Substitutions in a minibinder against a GntR family transcriptional regulator

The target is a transcriptional regulator of the GntR family.

Target sequence: MHIQLDPRSNTPIWEQIVQNIKELVLKNMLAPSDKLPSVRELASLLVINPNTVSKAYQELERQGIIETLRGKGTFVSQSITPTLDERKIAMVEKQFHQLLLEASYLGVTRDKIHDWIDSYYKEIGGNADAESDKLEEND

Starting binder sequence: SPSPGELERQKRAIIERLAPIIKVLKARLARLEAEAAALGAGPDSPDGERIDALANAIDHAQISHRRPDPEALPHVLELVRRHGGPEAVALLQ

The predicted pose of the binder on its target:
């Protein structure tokens, strides 16, 4: 498991762990039903306090990314189904508009923004390629 | 910007400064965890939130002790000031 922690960031370490694991799942580097390290094992691997990993795992469970099966361990959820929460989607869109505003003041072009989007989806290994395959199939 | 020798001295100073702070912080964390357990305090309680913030301060200090970075040090010391308790804060002076 490859998790990078940034000590210069104002983001708490437990939140950085959440973000890293969500990205690994999105990139399919952690597949559904994959077993995660225990709290103690991950804390030892990262050389951090077990409480920090425990908090990260609790948040990942709350978000439905992982599941703890008593006596068996912690696993990537078998059905990571996006729940349509219009309120959360609207909040994400509003945050995205703020980022676009700041990028505009830095001189970042619309074409560059599209390049960023394409690069990110290529990095996570899936959705752009799947859409291209679907389009070719439906020709 | 610092010379290579000056940078190495800064890194050694960071390690030496953070070592006693980490020791005090870890002792405090163990005490807070024992107190919260004795009271049955959950992770979302004020006790749990205080434990989480202290654990985060310890993590930052340990990372900077292992990989010293002068640009990260002010943030580490601020977390210690906010969450480390009176013994750790005394070591900042």
């Amino acid at each position: 498991m490859h998790i990078q922690l940034d000590p210069r960031s104002n983001t708490p370490i437990w939140e950085q762990i959440v973000q890293n694991i969500k990205e690994l799942v999105l990139k399919n580097m952690l597949a559904p039903s994959d077993k995660l390290p225990s709290v103690r094992e991950l804390a030892s691997l990262l050389v951090i306090n077990p409480n920090t990993v425990s908090k990260a795992y609790q948040e990942l469970e709350r978000q439905g990314i992982i599941e703890t099966l008593r006596g068996k361990g912690t696993f990537v959820s078998q059905s990571i189904t996006p729940t349509l929460d219009e309120r959360k989607i609207a909040m994400v869109e509003k945050q995205f508009h703020q980022l676009l505003l700041e990028a505009s003041y830095l001189g970042v072009t619309r074409d560059k923004i599209h390049d960023w989007i394409d690069s990110y989806y290529k990095e996570i290994g899936g959705n752009a390629d799947a859409e291209s395959d679907k389009l070719e199939e439906n020709d | 910007s610092p010379s290579p020798g000056e940078l190495e001295r800064q890194k050694r100073a960071i390690i030496e400064r953070l070592a006693p702070i980490i020791k005090v912080l870890k002792a405090r964390l163990a005490r807070l965890e024992a107190e919260a357990a004795a009271l049955g305090a959950g992770p979302d309680s004020p006790d749990g939130e205080r434990i989480d913030a202290l654990a985060n301060a310890i993590d930052h200090a340990q990372i900077s002790h292992r990989r010293p970075d002068p640009e990260a040090l002010p943030h580490v010391l601020e977390l210690v000031r906010r969450h480390g308790g009176p013994e750790a804060v005394a070591l900042l002076q």

All structures and changes in binding described here are computed, and none has been confirmed by measurement.

The first candidate makes I63N in the starting binder, which is the initial working design. Ile63, on binder helix 2, rests against the target's Leu5 and Pro7. I63N is likely a large setback. No reliable bound arrangement emerges, probably because a polar amide suits this hydrophobic patch poorly.

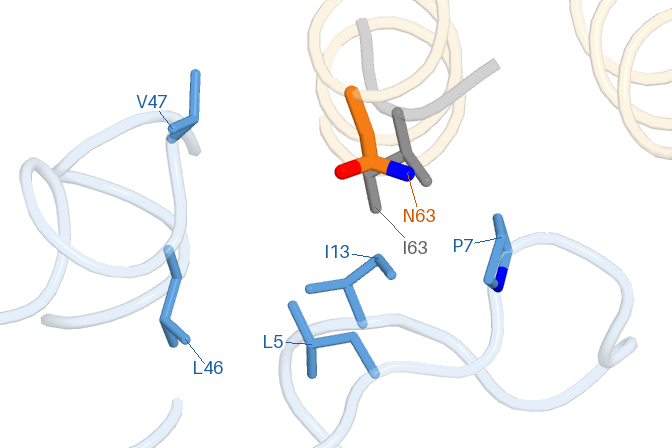
I63N near target Leu5, Pro7 and Ile13, with the old side chain gray, the new one orange and target residues blue. Dashes in these pictures mark polar contacts in a single prediction; the description keeps to bonds found in a majority of the models.

E33R replaces a helix 1 glutamate that hydrogen bonds to the target's Asn51. The predicted result is a loss of binding relative to the working design. Arg33 bonds to target Asn49 instead, and its greater length or positive charge may fit this site less well.

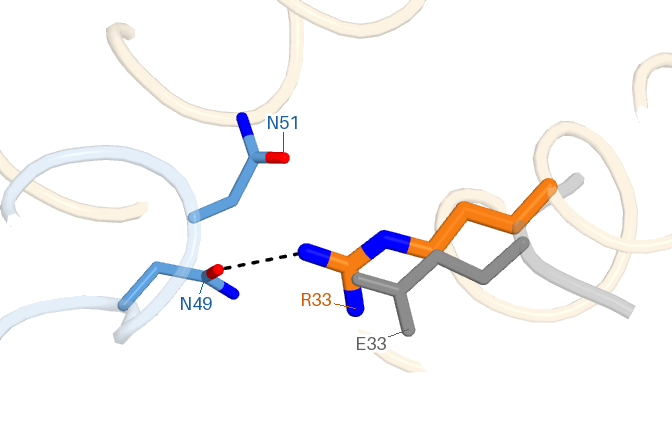
E33R with target Asn49 and Asn51.

I51V shortens a helix 2 residue that only grazes the target's Asn51. Its modelled influence on binding is neutral. Val51 makes no lasting contact, suggesting that the original touch contributes little.

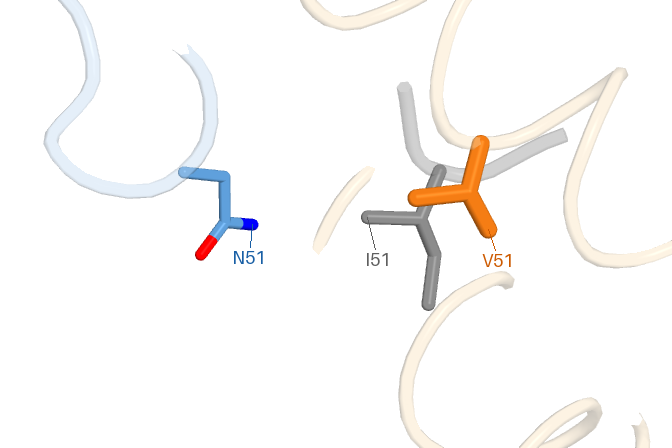
I51V with target Asn51.

E33M again removes the glutamate bonded to target Asn51. With this substitution, the binder is expected to bind about equally well. Met33 lies against Asn51, so the hydrogen bond appears replaceable, and the arginine's penalty probably arises from its own properties.

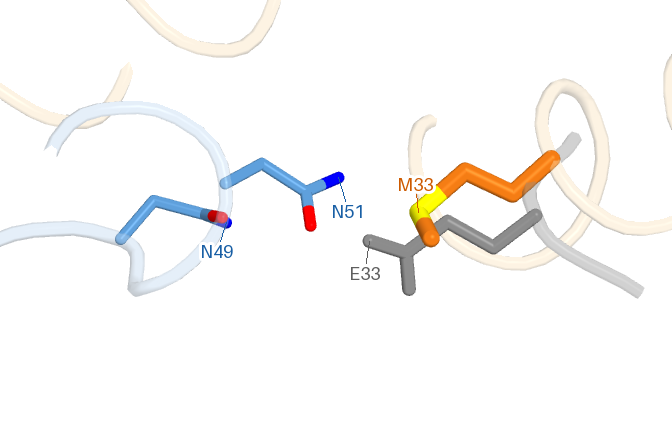
E33M with target Asn49 and Asn51.

L29M+I63A alters both Leu29, which brushes target Asn49 from helix 1, and Ile63, which covers target Leu5 and Pro7. Predicted binding falls far below that of the working design, and the complex cannot be placed with confidence. Alanine may leave the hydrophobic patch uncovered, consistent with I63N, although Met29 could share the blame.

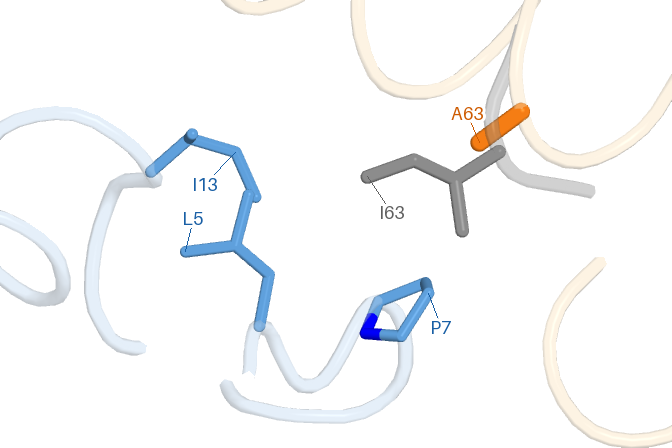
I63A with target Leu5, Pro7 and Ile13.

D69K+H75N changes Asp69, a loop residue salt-bridged to target Arg8, and His75 on helix 3, which bonds to the backbone of target Ser9 and touches Asn10. The pair is computed to destabilize the complex. Lys69 has no persistent partner, while Asn75 bonds to the backbone of target Pro7. Trading the salt bridge for a like charge near Arg8 is a plausible cause, but this candidate does not separate the two effects.

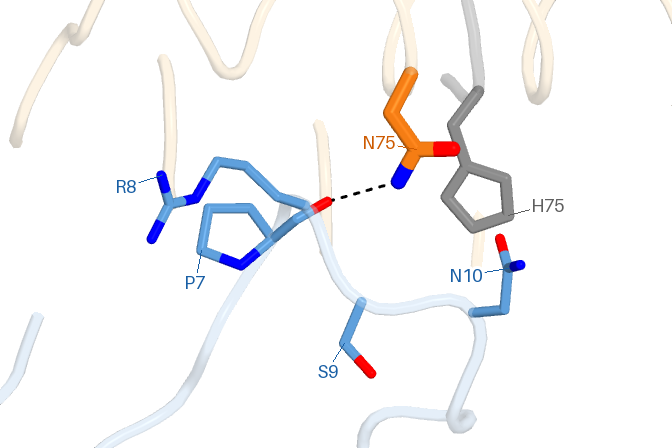
H75N with target Pro7, Arg8, Ser9 and Asn10.

I51T puts a small polar residue in place of the isoleucine that skims target Asn51. It likely makes little difference. Like valine, threonine holds no steady contact, so the position seems peripheral.

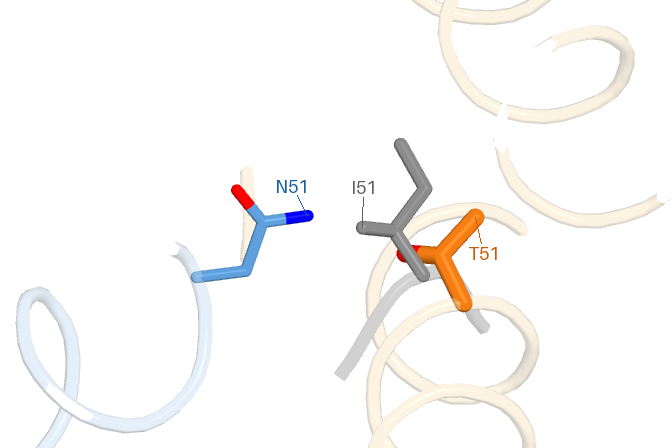
I51T with target Asn51.

I63M exchanges the branched side chain against target Leu5 and Pro7 for a flexible one. The modelled result is parity with the working design. Met63 keeps these contacts and reaches target Ile13. Elsewhere, binder Arg66 takes over from Gln62 in bonding to the backbone of target Val47, and binder Asp59 loses its packing against Ile13 and Thr52. A sizeable hydrophobic side chain, rather than isoleucine specifically, appears to be what position 63 needs.

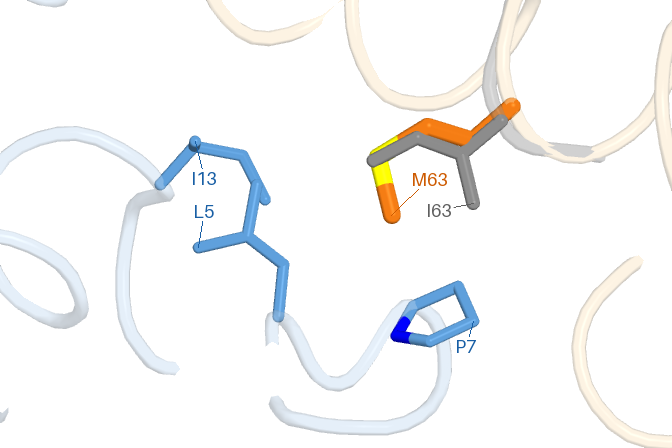
I63M with target Leu5, Pro7 and Ile13.

N56F replaces a helix 2 asparagine that sits against target Pro12 and hydrogen bonds to the backbone of Ile13. The substitution is predicted to disfavor binding strongly, and no dependable complex results. A phenyl ring cannot make that bond and may be too bulky so close to the target's main chain.

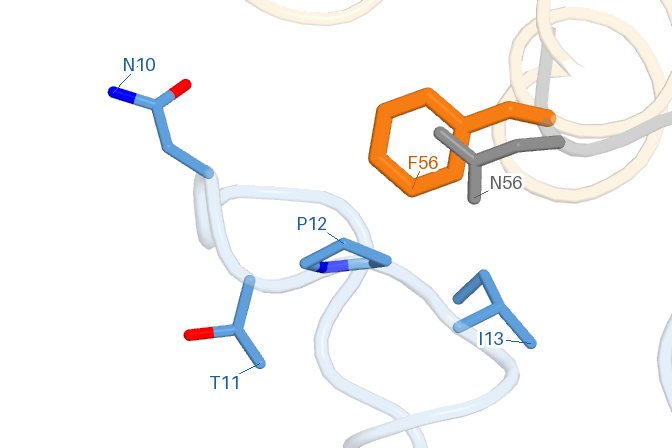
N56F with target Asn10, Thr11, Pro12 and Ile13.

R66A trims a helix 2 arginine that lies against target Val47. The binder is expected to bind better, and the candidate becomes the working design. Ala66 still touches Val47, so the contacts do not explain the gain. Alanine's preference for helices, or the removal of a flexible, charged chain beside a hydrophobic residue, may contribute.

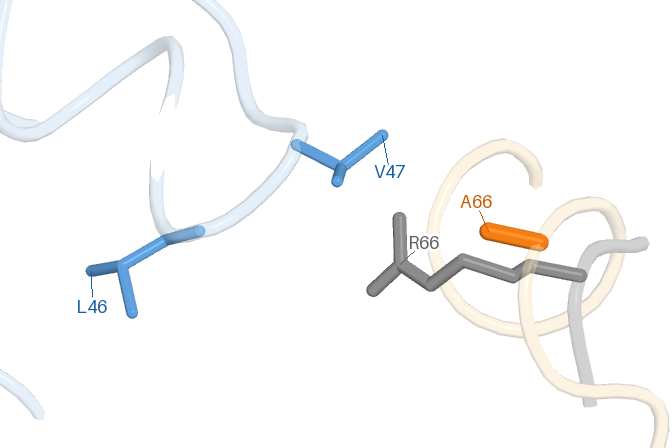
R66A with target Leu46 and Val47.

I58T changes a helix 2 residue with no sustained target contact. Computed binding rises over the working design, and the substitution is carried forward. Thr58 only grazes target Asn49. A small polar group may suit that neighbor, but so light a contact is an incomplete explanation.

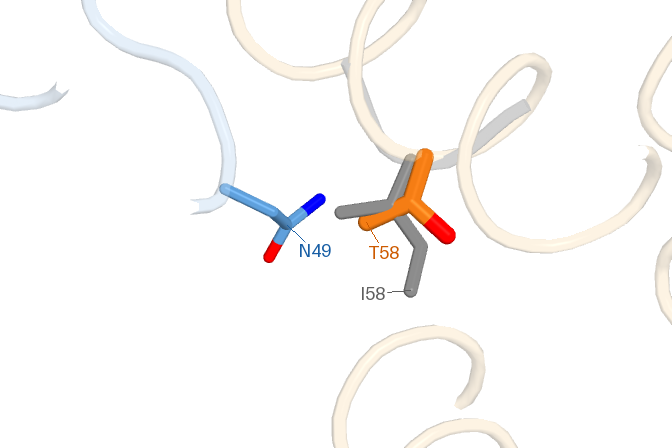
I58T with target Asn49.

A55T+H60Y alters two helix 2 residues. Ala55 lightly touches target Asn49 and Thr52, while His60 now bonds to the backbone of Pro7 and rests against Pro7 and Ile13. The pair is predicted to stabilize the complex, and both substitutions join the working design. Thr55 settles against Asn49. Tyr60 keeps the packing with Pro7 and Ile13 and hydrogen bonds to target Gln16 and the backbones of Ser9 and Thr11, while binder Asp52 loses its packing against target Lys55. Tyrosine's longer reach and hydroxyl plausibly suit this loop, though neither substitution is tested alone.

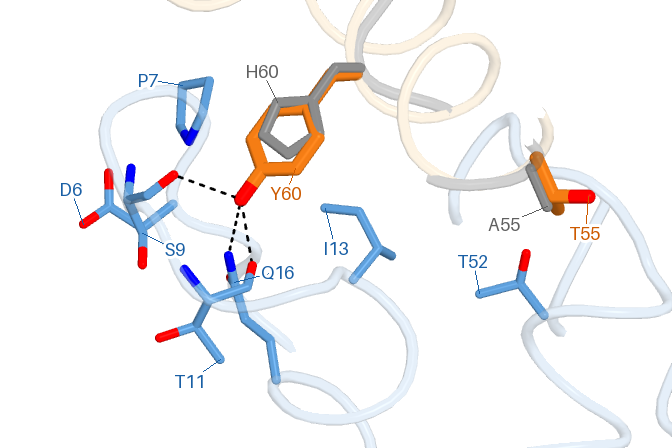
A55T+H60Y with target Pro7, Ser9, Thr11, Ile13, Gln16 and Thr52.

A72Q enlarges a helix 3 alanine that touches target Pro7. It is likely a setback. Gln72 contacts both Pro7 and Arg8, but binder His75 shifts from target Asn10 to Arg8, and Ile63 loses target Leu5. The larger residue may nudge the target's loop out of its favored fit.

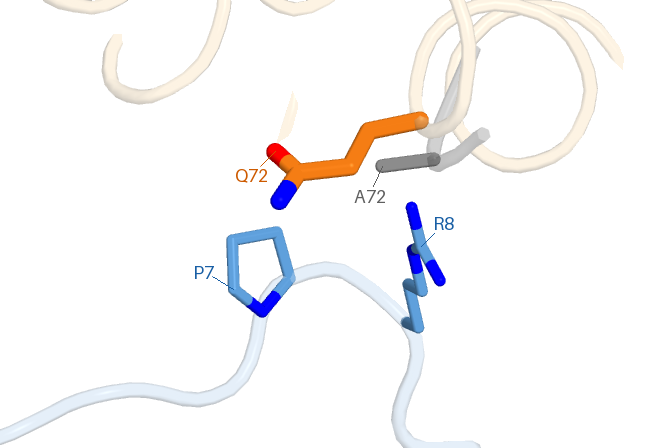
A72Q with target Pro7 and Arg8.

T55M+Q62M replaces Thr55, which lies against target Asn49, and Gln62, which bonds from helix 2 to the backbone of Val47. The predicted result is binding on a par with the working design, so neither is kept. Met55 spreads over target Asn49, Asn51 and Thr52, Met62 meets Val47 and Ile48, and binder His75 gains contact with Arg8. The added packing may simply offset the lost hydrogen bond.

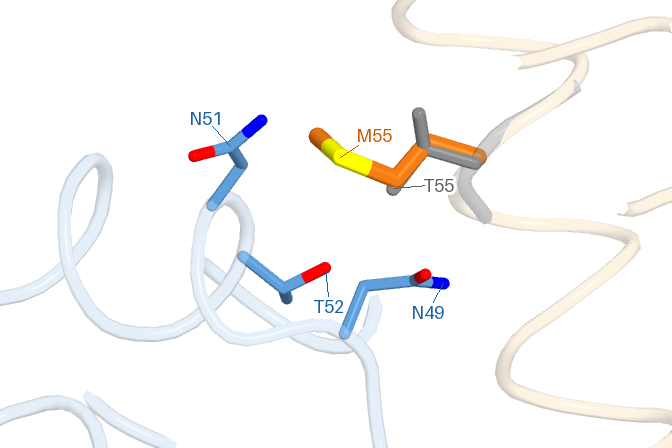
T55M with target Asn49, Asn51 and Thr52.

N56P+D59K changes Asn56, the partner of target Pro12 and Ile13, together with Asp59. This helix 2 aspartate bonds to target Thr52 and the backbone of Asn49, and lies against Ile13, Ile48 and Thr52. The pair is computed to disfavor binding heavily, leaving no trustworthy bound structure. Proline probably distorts the helix and, like phenylalanine, lacks the asparagine's amide, while lysine cannot accept the aspartate's hydrogen bonds. Either could be enough.

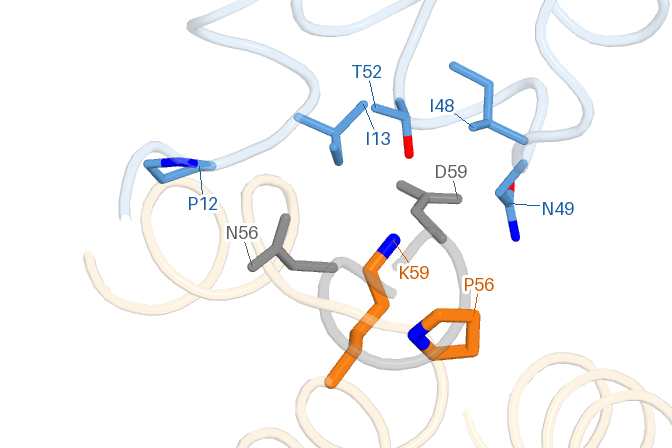
N56P+D59K laid onto the earlier design's pose, with target Pro12, Ile13, Ile48, Asn49 and Thr52.

H75N, made alone, replaces the histidine that bonds to the backbone of target Ser9 and touches Ser9 and Asn10. The binder is expected to bind about as well, and the working design stands. Asn75 bonds to the backbones of Pro7 and Ser9, apparently an adequate exchange. This points to D69K as the cause of the earlier paired loss, although the surrounding design has since changed.

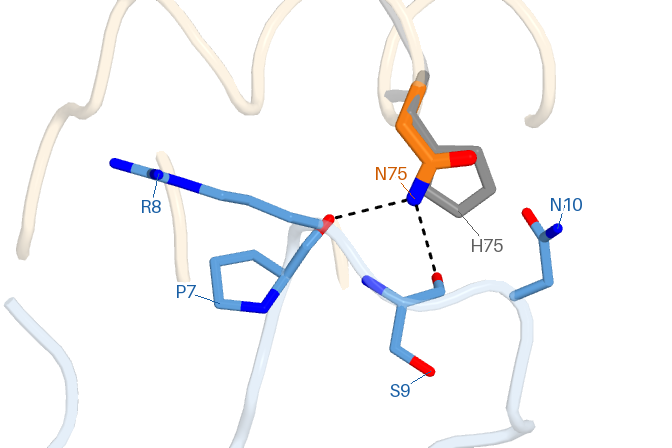
H75N with target Pro7, Arg8, Ser9 and Asn10.

The best design carries A55T+I58T+H60Y+R66A. It is predicted to bind far better than the starting binder, and its interface is modelled with confidence.

Final binder sequence: SPSPGELERQKRAIIERLAPIIKVLKARLARLEAEAAALGAGPDSPDGERIDALTNATDYAQISHARPDPEALPHVLELVRRHGGPEAVALLQ

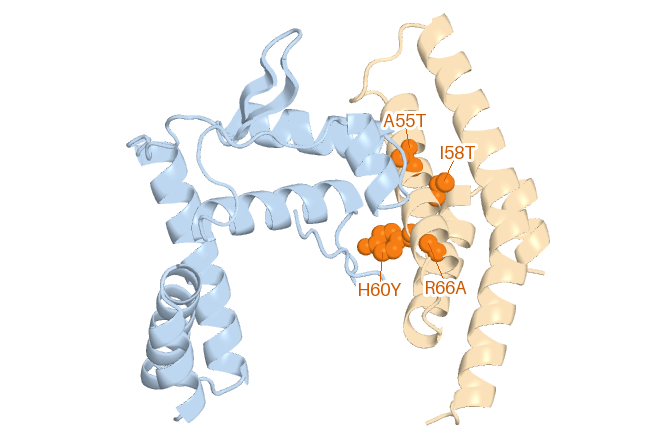
The final complex, with the target pale blue, the binder pale orange and side chains that differ from the start as orange spheres.

The predictions favor an interface carried by binder helix 2. Position 63 wants a sizeable hydrophobic residue, isoleucine or methionine, for the patch around target Leu5 and Ile13. Asn56 and Asp59 supply compact hydrogen-bonding groups for the target's backbone at Ile13 and Asn49. Tyr60, favored together with Thr55, combines a ring against Pro7 and Ile13 with hydrogen bonds to the neighboring loop and Gln16. Small residues are preferred at 58, 66 and 72, and acidic Asp69 and Glu71 complement target Arg8. Position 51 tolerates valine or threonine, 33 methionine, and 75 asparagine.

The predictions argue against asparagine at 63, a bulky ring at 56, arginine at 33 and glutamine at 72. Alanine at 63, proline at 56 and lysine at 59 or 69 also look best avoided, though the evidence for each comes only from paired substitutions.